# Fitting a helical minibinder to a Mycobacteriales protein

The starting design is an 85-residue minibinder that lays helix 3 across the strands and loops of its target, with helix 1 touching alongside. The target is a twin-arginine translocation signal domain-containing protein from Mycobacteriales. Every structure and binding effect here is computed rather than measured.

Target sequence: MSARTRQHVLRTLAVAVAAATATVLSPTGEAAAAVRPGLYTSTTWSSGIILLQREGRVQNGELVLIGRYRIHPTRNGGYVDFFPSHRVIMNSDGRGGYEGPAFLGGLEVGRFTLTPR

Starting binder: MKEIIEEIRKKYEKIIEALKAGKDLEEIEKMLEKASKLLEKAIKKFEPYFDEDKKYSKQFFGFKQKDLLLKAYIKRKLREEKRRQ

Here is the predicted structure of the unmutated complex.
């Protein structure tokens, strides 16, 4: 007896923002800088809730918010240290923005995003 | 101004260390409430004098981010702890 099983591989992006590792298929020219210069909305999140949001700018290899923060380049974006032991990861989201975990003392306590303006 | 900044930094460092050591979450929450109150007082007292390019406004912004992240983190952990009981 054969089963007529409709398979819906509804494996949507169950990998939360880890799908943020979603490959950027715009390979060559748009990967020239680790984090693209421009205007952004920066957002700090915890469990899907916005904790803090500010307008920001990326220029000269720095994230400019209330102050300037050196962006350390990585293969898929960069990271900044807002304060000792407070690191946020900014991986390309494949849509002109960046997202990643926020750490305090190595504890993943939230997430950070840069959304292009 | 340096003395109060160092006091605030030490308070948040102790909170983070207590979390990593697995200390009692309700005690850590009380530590965070004290740190948060000191931070609020310092911001109110000194915010009118903050220059956007000044080192101190950047430091207080960093403290505020830590405060908000830790409050949300500890609240979630307390909920998780109570569900297991």
């Amino acid at each position: 007896m054969s089963a007529r099983t409709r398979q819906h591989v509804l494996r949507t992006l169950a990998v939360a923002v880890a799908a943020a590792t979603a490959t950027v298929l715009s390979p060559t020219g748009e990967a020239a800088a680790a984090v693209r210069p421009g205007l952004y909305t920066s957002t700090t999140w915890s469990s899907g809730i916005i904790l803090l949001q500010r307008e920001g700018r990326v220029q000269n290899g720095e994230l400019v918010l209330i102050g300037r923060y050196r962006i350390h380049p990585t293969r898929n974006g960069g990271y900044v240290d807002f304060f000792p032991s407070h690191r946020v990861i900014m991986n390309s989201d494949g849509r002109g923005g960046y997202e990643g975990p926020a750490f305090l003392g190595g504890l993943e306590v939230g997430r950070f995003t840069l959304t292009p303006r | 101004m340096k003395e109060i900044i160092e006091e605030i930094r030490k308070k948040y460092e102790k909170i983070i260390e207590a979390l990593k050591a697995g200390k009692d979450l309700e005690e850590i929450e009380k530590m965070l409430e004290k740190a948060s109150k000191l931070l609020e007082k310092a911001i109110k007292k000194f915010e009118p004098y903050f220059d956007e390019d000044k080192k101190y406004s950047k430091q207080f912004f960093g403290f505020k981010q830590k405060d908000l992240l830790l409050k949300a983190y500890i609240k979630r952990k307390l909920r998780e702890e109570k569900r297991r009981q």

On helix 3, F61 sits against target L52, R54, L65 and I66, Q65 meets target L52, F82 and H86, and L69 rests on target T44, L51, L104 and V109. From helix 1, I16 and L19 cover target L104 and L107. Mutations always refer to the binder.

## Helix 3 and its nonpolar footing

The first variant is R9K/I16N/L69I. R9 has no steady partner, while I16 and L69 share target L104. With these mutations, the complex is predicted to form far less readily, and no reliable pose emerges. A polar asparagine and a beta-branched isoleucine may both suit this greasy patch poorly.

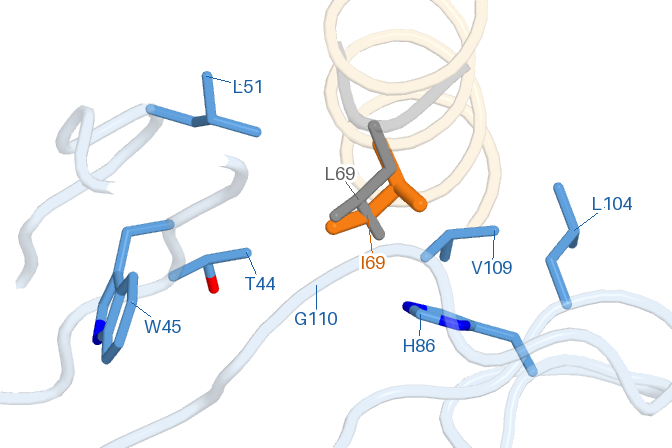
L69I beside target T44, L51, L104 and V109, with the old side chain gray, the new one orange and target residues blue. In every panel, a dashed line is a polar contact in that particular model; the text goes by what most predictions agree on, which may be fewer bonds.

K58D/K66A/K82A replaces three lysines: K58 touches target G67, R68 and Y69, K66 lies on target F83 and L104, and K82 has no lasting contact. Relative to the start, predicted binding improves. D58 trades a hydrogen bond to the target R68 backbone for a backbone hydrogen bond with target Y69, and A66 keeps both neighbors. Shedding positive charge near an arginine and a nonpolar patch plausibly helps. All three mutations carry forward into the best design so far.

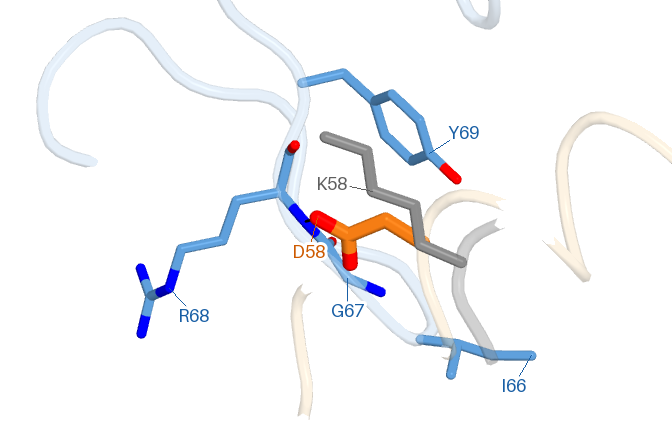
K58D beside target G67, R68 and Y69.

In F63W/A66F/A72N, the original F63 and A66 touch target F83, and A72 touches target L51. This variant is expected to bind far more weakly than the best design so far. It finds no dependable pose, perhaps because three larger side chains crowd the interface.

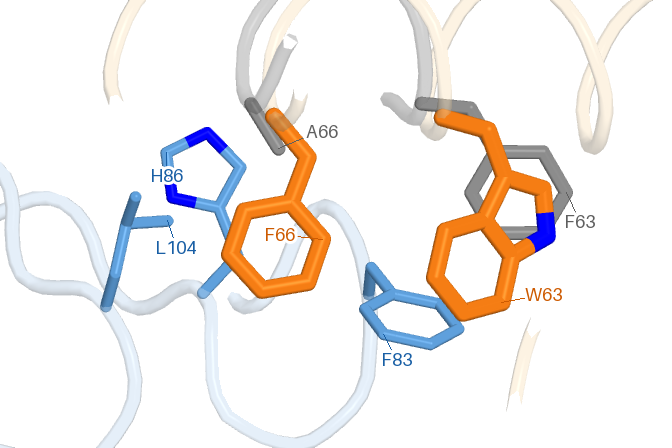
A66F and F63W near target F83, H86 and L104.

F63R/Y73P/R76K alters residues that touch target F83, V109 and, through a hydrogen bond, S46. It renders the modelled binder far less sticky. No trustworthy pose remains, but proline, which cannot donate a backbone hydrogen bond, may disrupt helix 3.

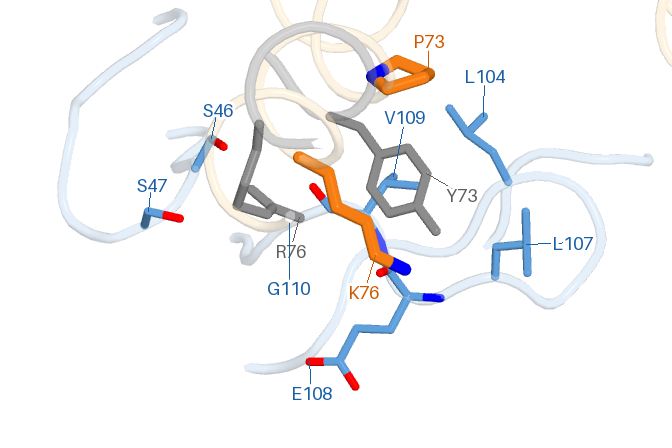
R76K and Y73P laid onto the earlier design's pose, near target S46, S47 and V109.

Q65K/A66G/L69F changes the center, where Q65 hydrogen bonds to target T44 and H86, A66 meets target F83 and L104, and L69 covers target T44, L51 and V109. The complex is predicted to form much less readily, and its geometry is unresolved. Burying a lysine and loosening the helix with glycine are possible costs.

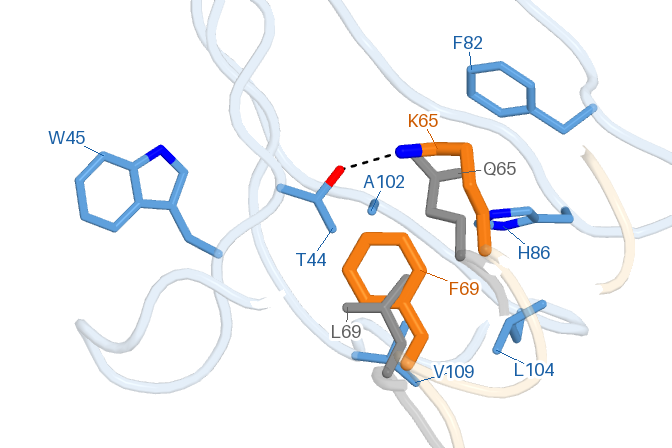
L69F and Q65K among target T44, F82, H86 and V109.

## The patch around target I66

Next comes D58E/F61I/A66Q. D58 touches target G67 and Y69, F61 spans target L52, R54, L65, I66, Y69 and F82, and A66 faces target F83 and L104. Computed binding deteriorates sharply. E58 leaves target Y69 and I61 retains only target I66, while Q66 keeps its partners. The thinner coverage may contribute.

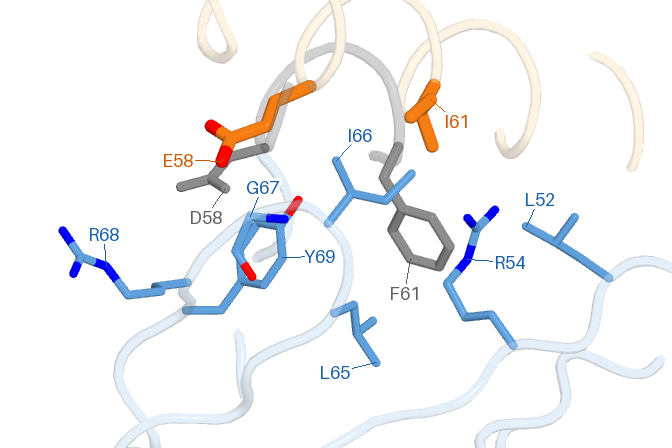
F61I and D58E beside target R54, I66, G67 and Y69.

E13I/F61L/A72G changes that same phenylalanine, along with E13, which grazes target F83, P84 and S85, and A72, on target L51. Expected binding is much weaker than for the best design so far. Without a reliable pose the cause is unclear, though glycine could destabilize the helix.

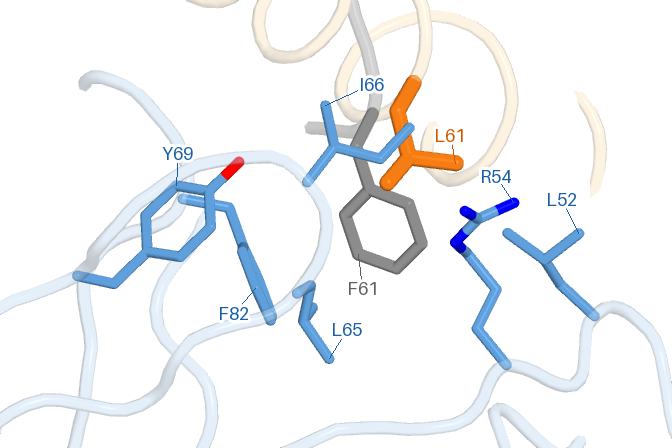
F61L among target L52, R54, I66 and Y69.

S57V/D58E/F61I revisits positions 58 and 61 and adds S57, which touches target I66. The modelled binder ends up about as sticky as before. Its pose shifts: I61 reaches target L13, R54 and I66, and binder R9 and Q59 pick up target F83. This reseating may offset the contacts lost at target Y69.

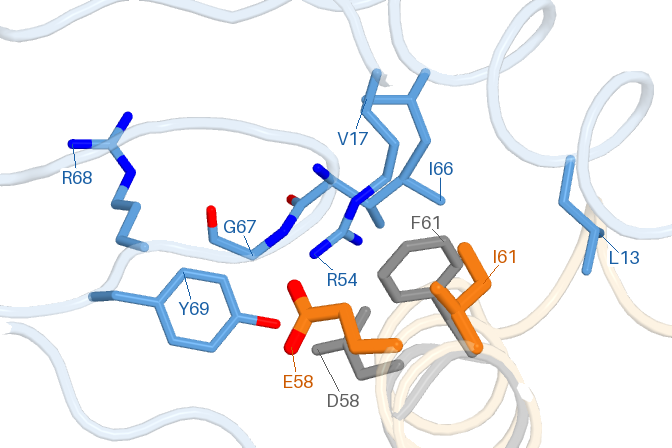
F61I and D58E near target L13, R54 and I66, with the old binder laid onto the new pose.

## The center, around target T44 and H86

In D58Q/G62V/L69F, D58 starts on target G67 and Y69, G62 skims target Y69, F82, F83 and H86, and L69 covers target T44, L51 and V109. The complex is predicted to form about as readily. V62 settles against the aromatic rings and F69 extends to target H86, A102 and G110, but binder Q65 loses its hydrogen bond to target T44. Gains and losses may cancel.

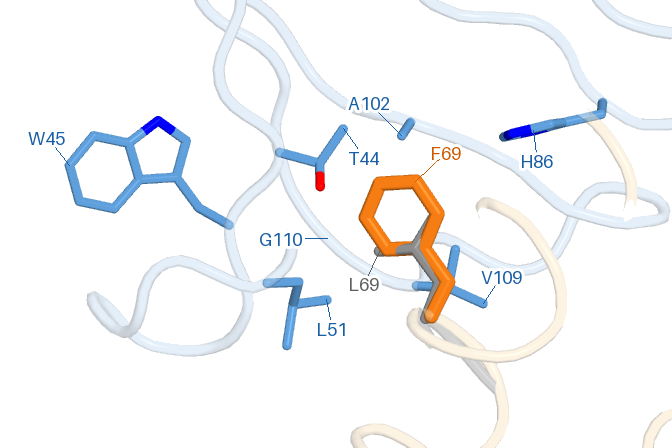
L69F among target T44, L51, H86, A102 and V109.

K20Y/Q65N/L68G replaces K20 on target G105 and L107, Q65 on target T44, F82 and H86, and L68 on target L51 and L52. Predicted binding deteriorates. N65 keeps both hydrogen bonds but loses target F82, while Y20 and G68 make only glancing contact. The hydrogen bonds apparently cannot make up for lost packing.

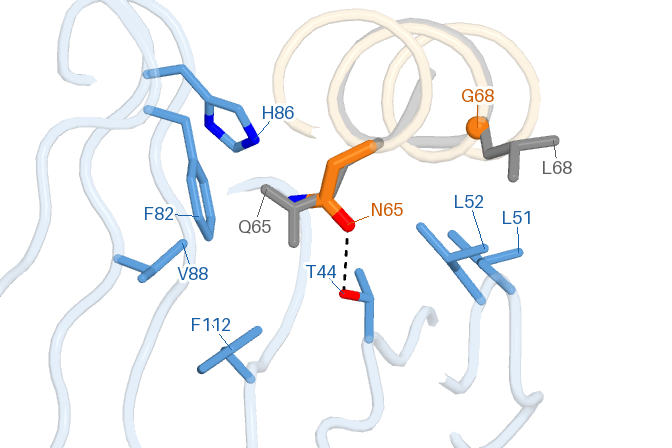
Q65N and L68G near target T44, L51, L52 and H86.

D58E/L69I/L70S changes D58 by target Y69, L69 by target T44 and L70 on target L104. This variant is expected to bind far more weakly. E58 keeps only target G67, I69 swaps target T44 for H86 and L104, and S70 hardly reaches target L104. Binder Q65 also loses its hydrogen bond to target H86, so several losses probably add up.

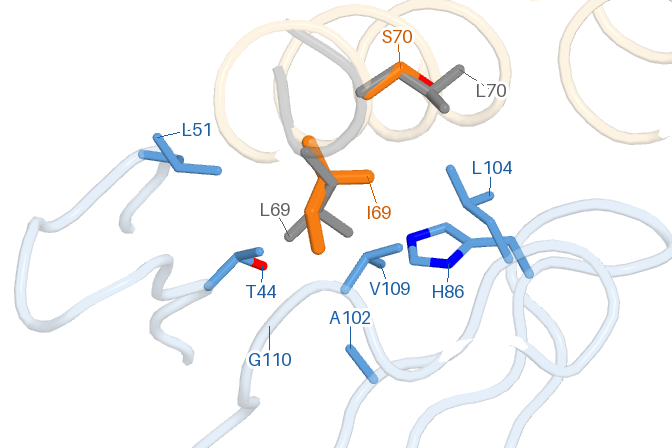
L69I and L70S near target T44, H86, L104 and V109.

In K54Q/Q65Y/L68F, K54 initially brushes target G67, Q65 bonds to target T44 and H86, and L68 covers target L51 and L52. The mutations make the modelled binder much less sticky. Q54 reaches target R68, but Y65 lies on target L52, L65 and F82 without those hydrogen bonds, and F68 loses target L51. The two rings may be too bulky here.

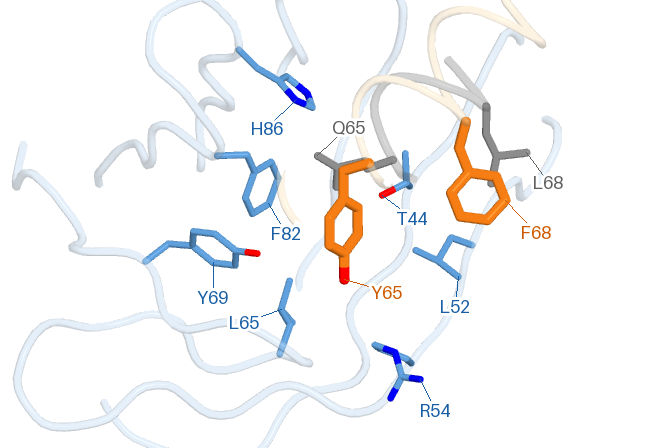
Q65Y and L68F among target T44, L52, L65 and F82.

## Binder position 61 and the flanking contacts

E13D/F61W/L69H alters E13, loosely near target S85, F61, spread over the target I66 patch, and L69, on target T44, L51 and V109. Computed binding falls steeply. W61 holds only target L52 and I66, H69 loses target L51, and D13 stays peripheral. Polar histidine is plausibly a poor substitute for leucine.

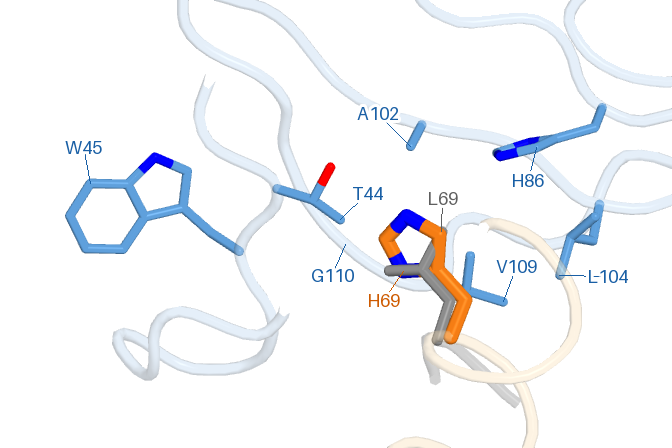
L69H near target T44, H86 and V109.

K20R/F61G/L68K changes F61 together with K20, on target G105 and L107, and L68, on target L51 and L52. Expected binding is weaker than for the best design so far. G61 all but vacates its patch, R20 loses target L107 and K68 loses target L52. Reduced nonpolar contact is the likely cost.

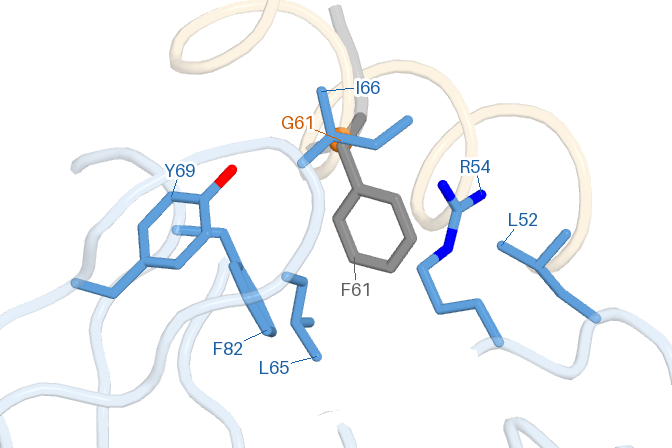
F61G beside target L52, R54, I66 and Y69.

F61I/L69F/A72D replaces F61 at the target I66 patch and two residues touching target L51. It leaves the modelled binder less sticky. F69 spreads out and D72 hydrogen bonds to target S46, but I61 keeps only target R54 and I66, and binder Q65 loses its bond to target T44. The losses seem to outweigh the gains.

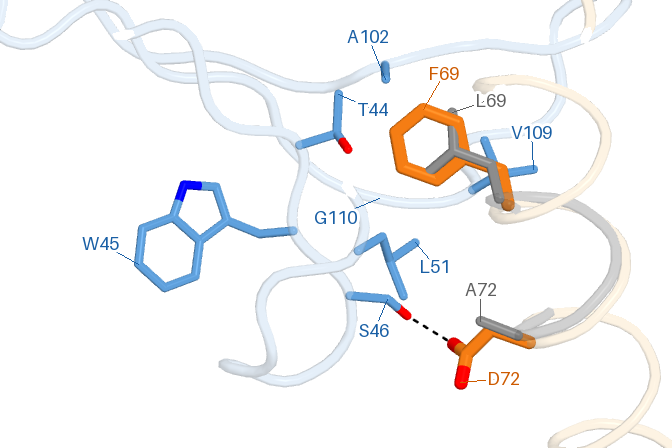
L69F and A72D near target T44, S46, L51 and V109.

In S57W/F61W/F63V, S57 and F61 share target I66, and F63 rests on target F83. The complex is predicted to form about as readily. W57 keeps target I66, W61 covers target L52, R54 and I66, and V63 only skims target F83. Binder R9 and E13 gain contact with that ring, perhaps compensating.

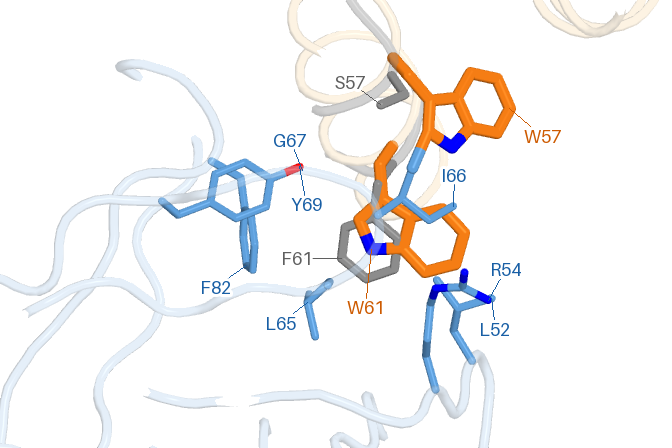
F61W and S57W beside target L52, R54 and I66.

E13D/D58S/F61L shortens E13, which grazes target S85, D58, on target G67 and Y69, and F61, in its broad patch. Relative to the best design so far, predicted binding improves, and all three mutations are kept. D13 hydrogen bonds to target S85, S58 preserves the backbone bond with target Y69, and L61 covers target R54, L65, I66 and Y69. A new polar contact with most packing intact may explain the gain, though E13D and F61L each also appear in a much poorer variant.

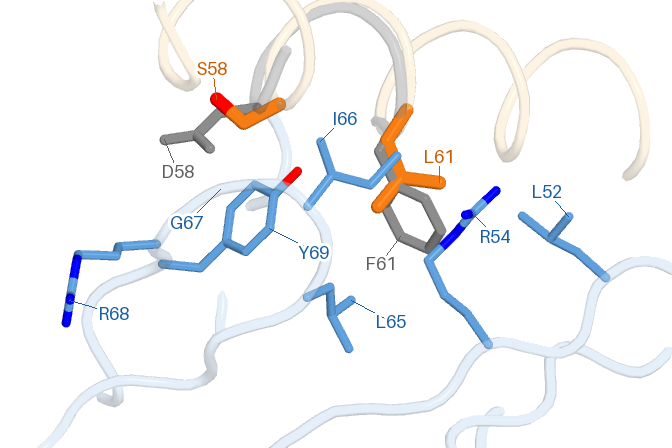
F61L and D58S among target R54, L65, I66, G67 and Y69.

## The whole interface

The best design overall carries E13D/K58S/F61L/K66A/K82A. It has a confidently modelled interface and is predicted to bind far better than the start.

Final binder: MKEIIEEIRKKYDKIIEALKAGKDLEEIEKMLEKASKLLEKAIKKFEPYFDEDKKYSSQFLGFKQADLLLKAYIKRKLREEARRQ

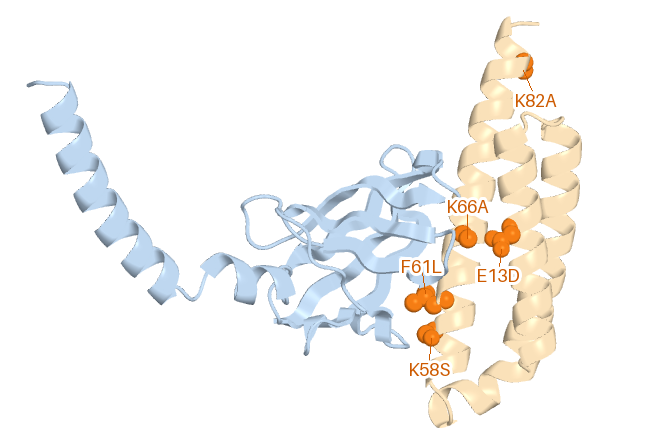
The final complex, with the target pale blue, the binder pale orange and side chains that differ from the start as orange spheres.

Because mutations come in groups, each position's preference is an inference. The predictions favor a nonpolar binder face: I16, L19 and L70 on target L104 and L107, and L68, L69, A72 and Y73 around target L51 and V109. At its center they favor glutamine at binder position 65, hydrogen bonding to target H86, and a small alanine at 66, against target F83 and L104.

Binder position 61 does best with a hydrophobic side chain such as leucine or phenylalanine, while isoleucine and tryptophan hold level only in some combinations, as does phenylalanine at 69. At the edges, the predictions favor short polar residues: serine or aspartate at 58 and, in the right company, aspartate at 13. They disfavor combinations that put glycine or proline into the contact face of helix 3, replace Q65, enlarge A66 or A72, put isoleucine at 69, or make the nonpolar face polar.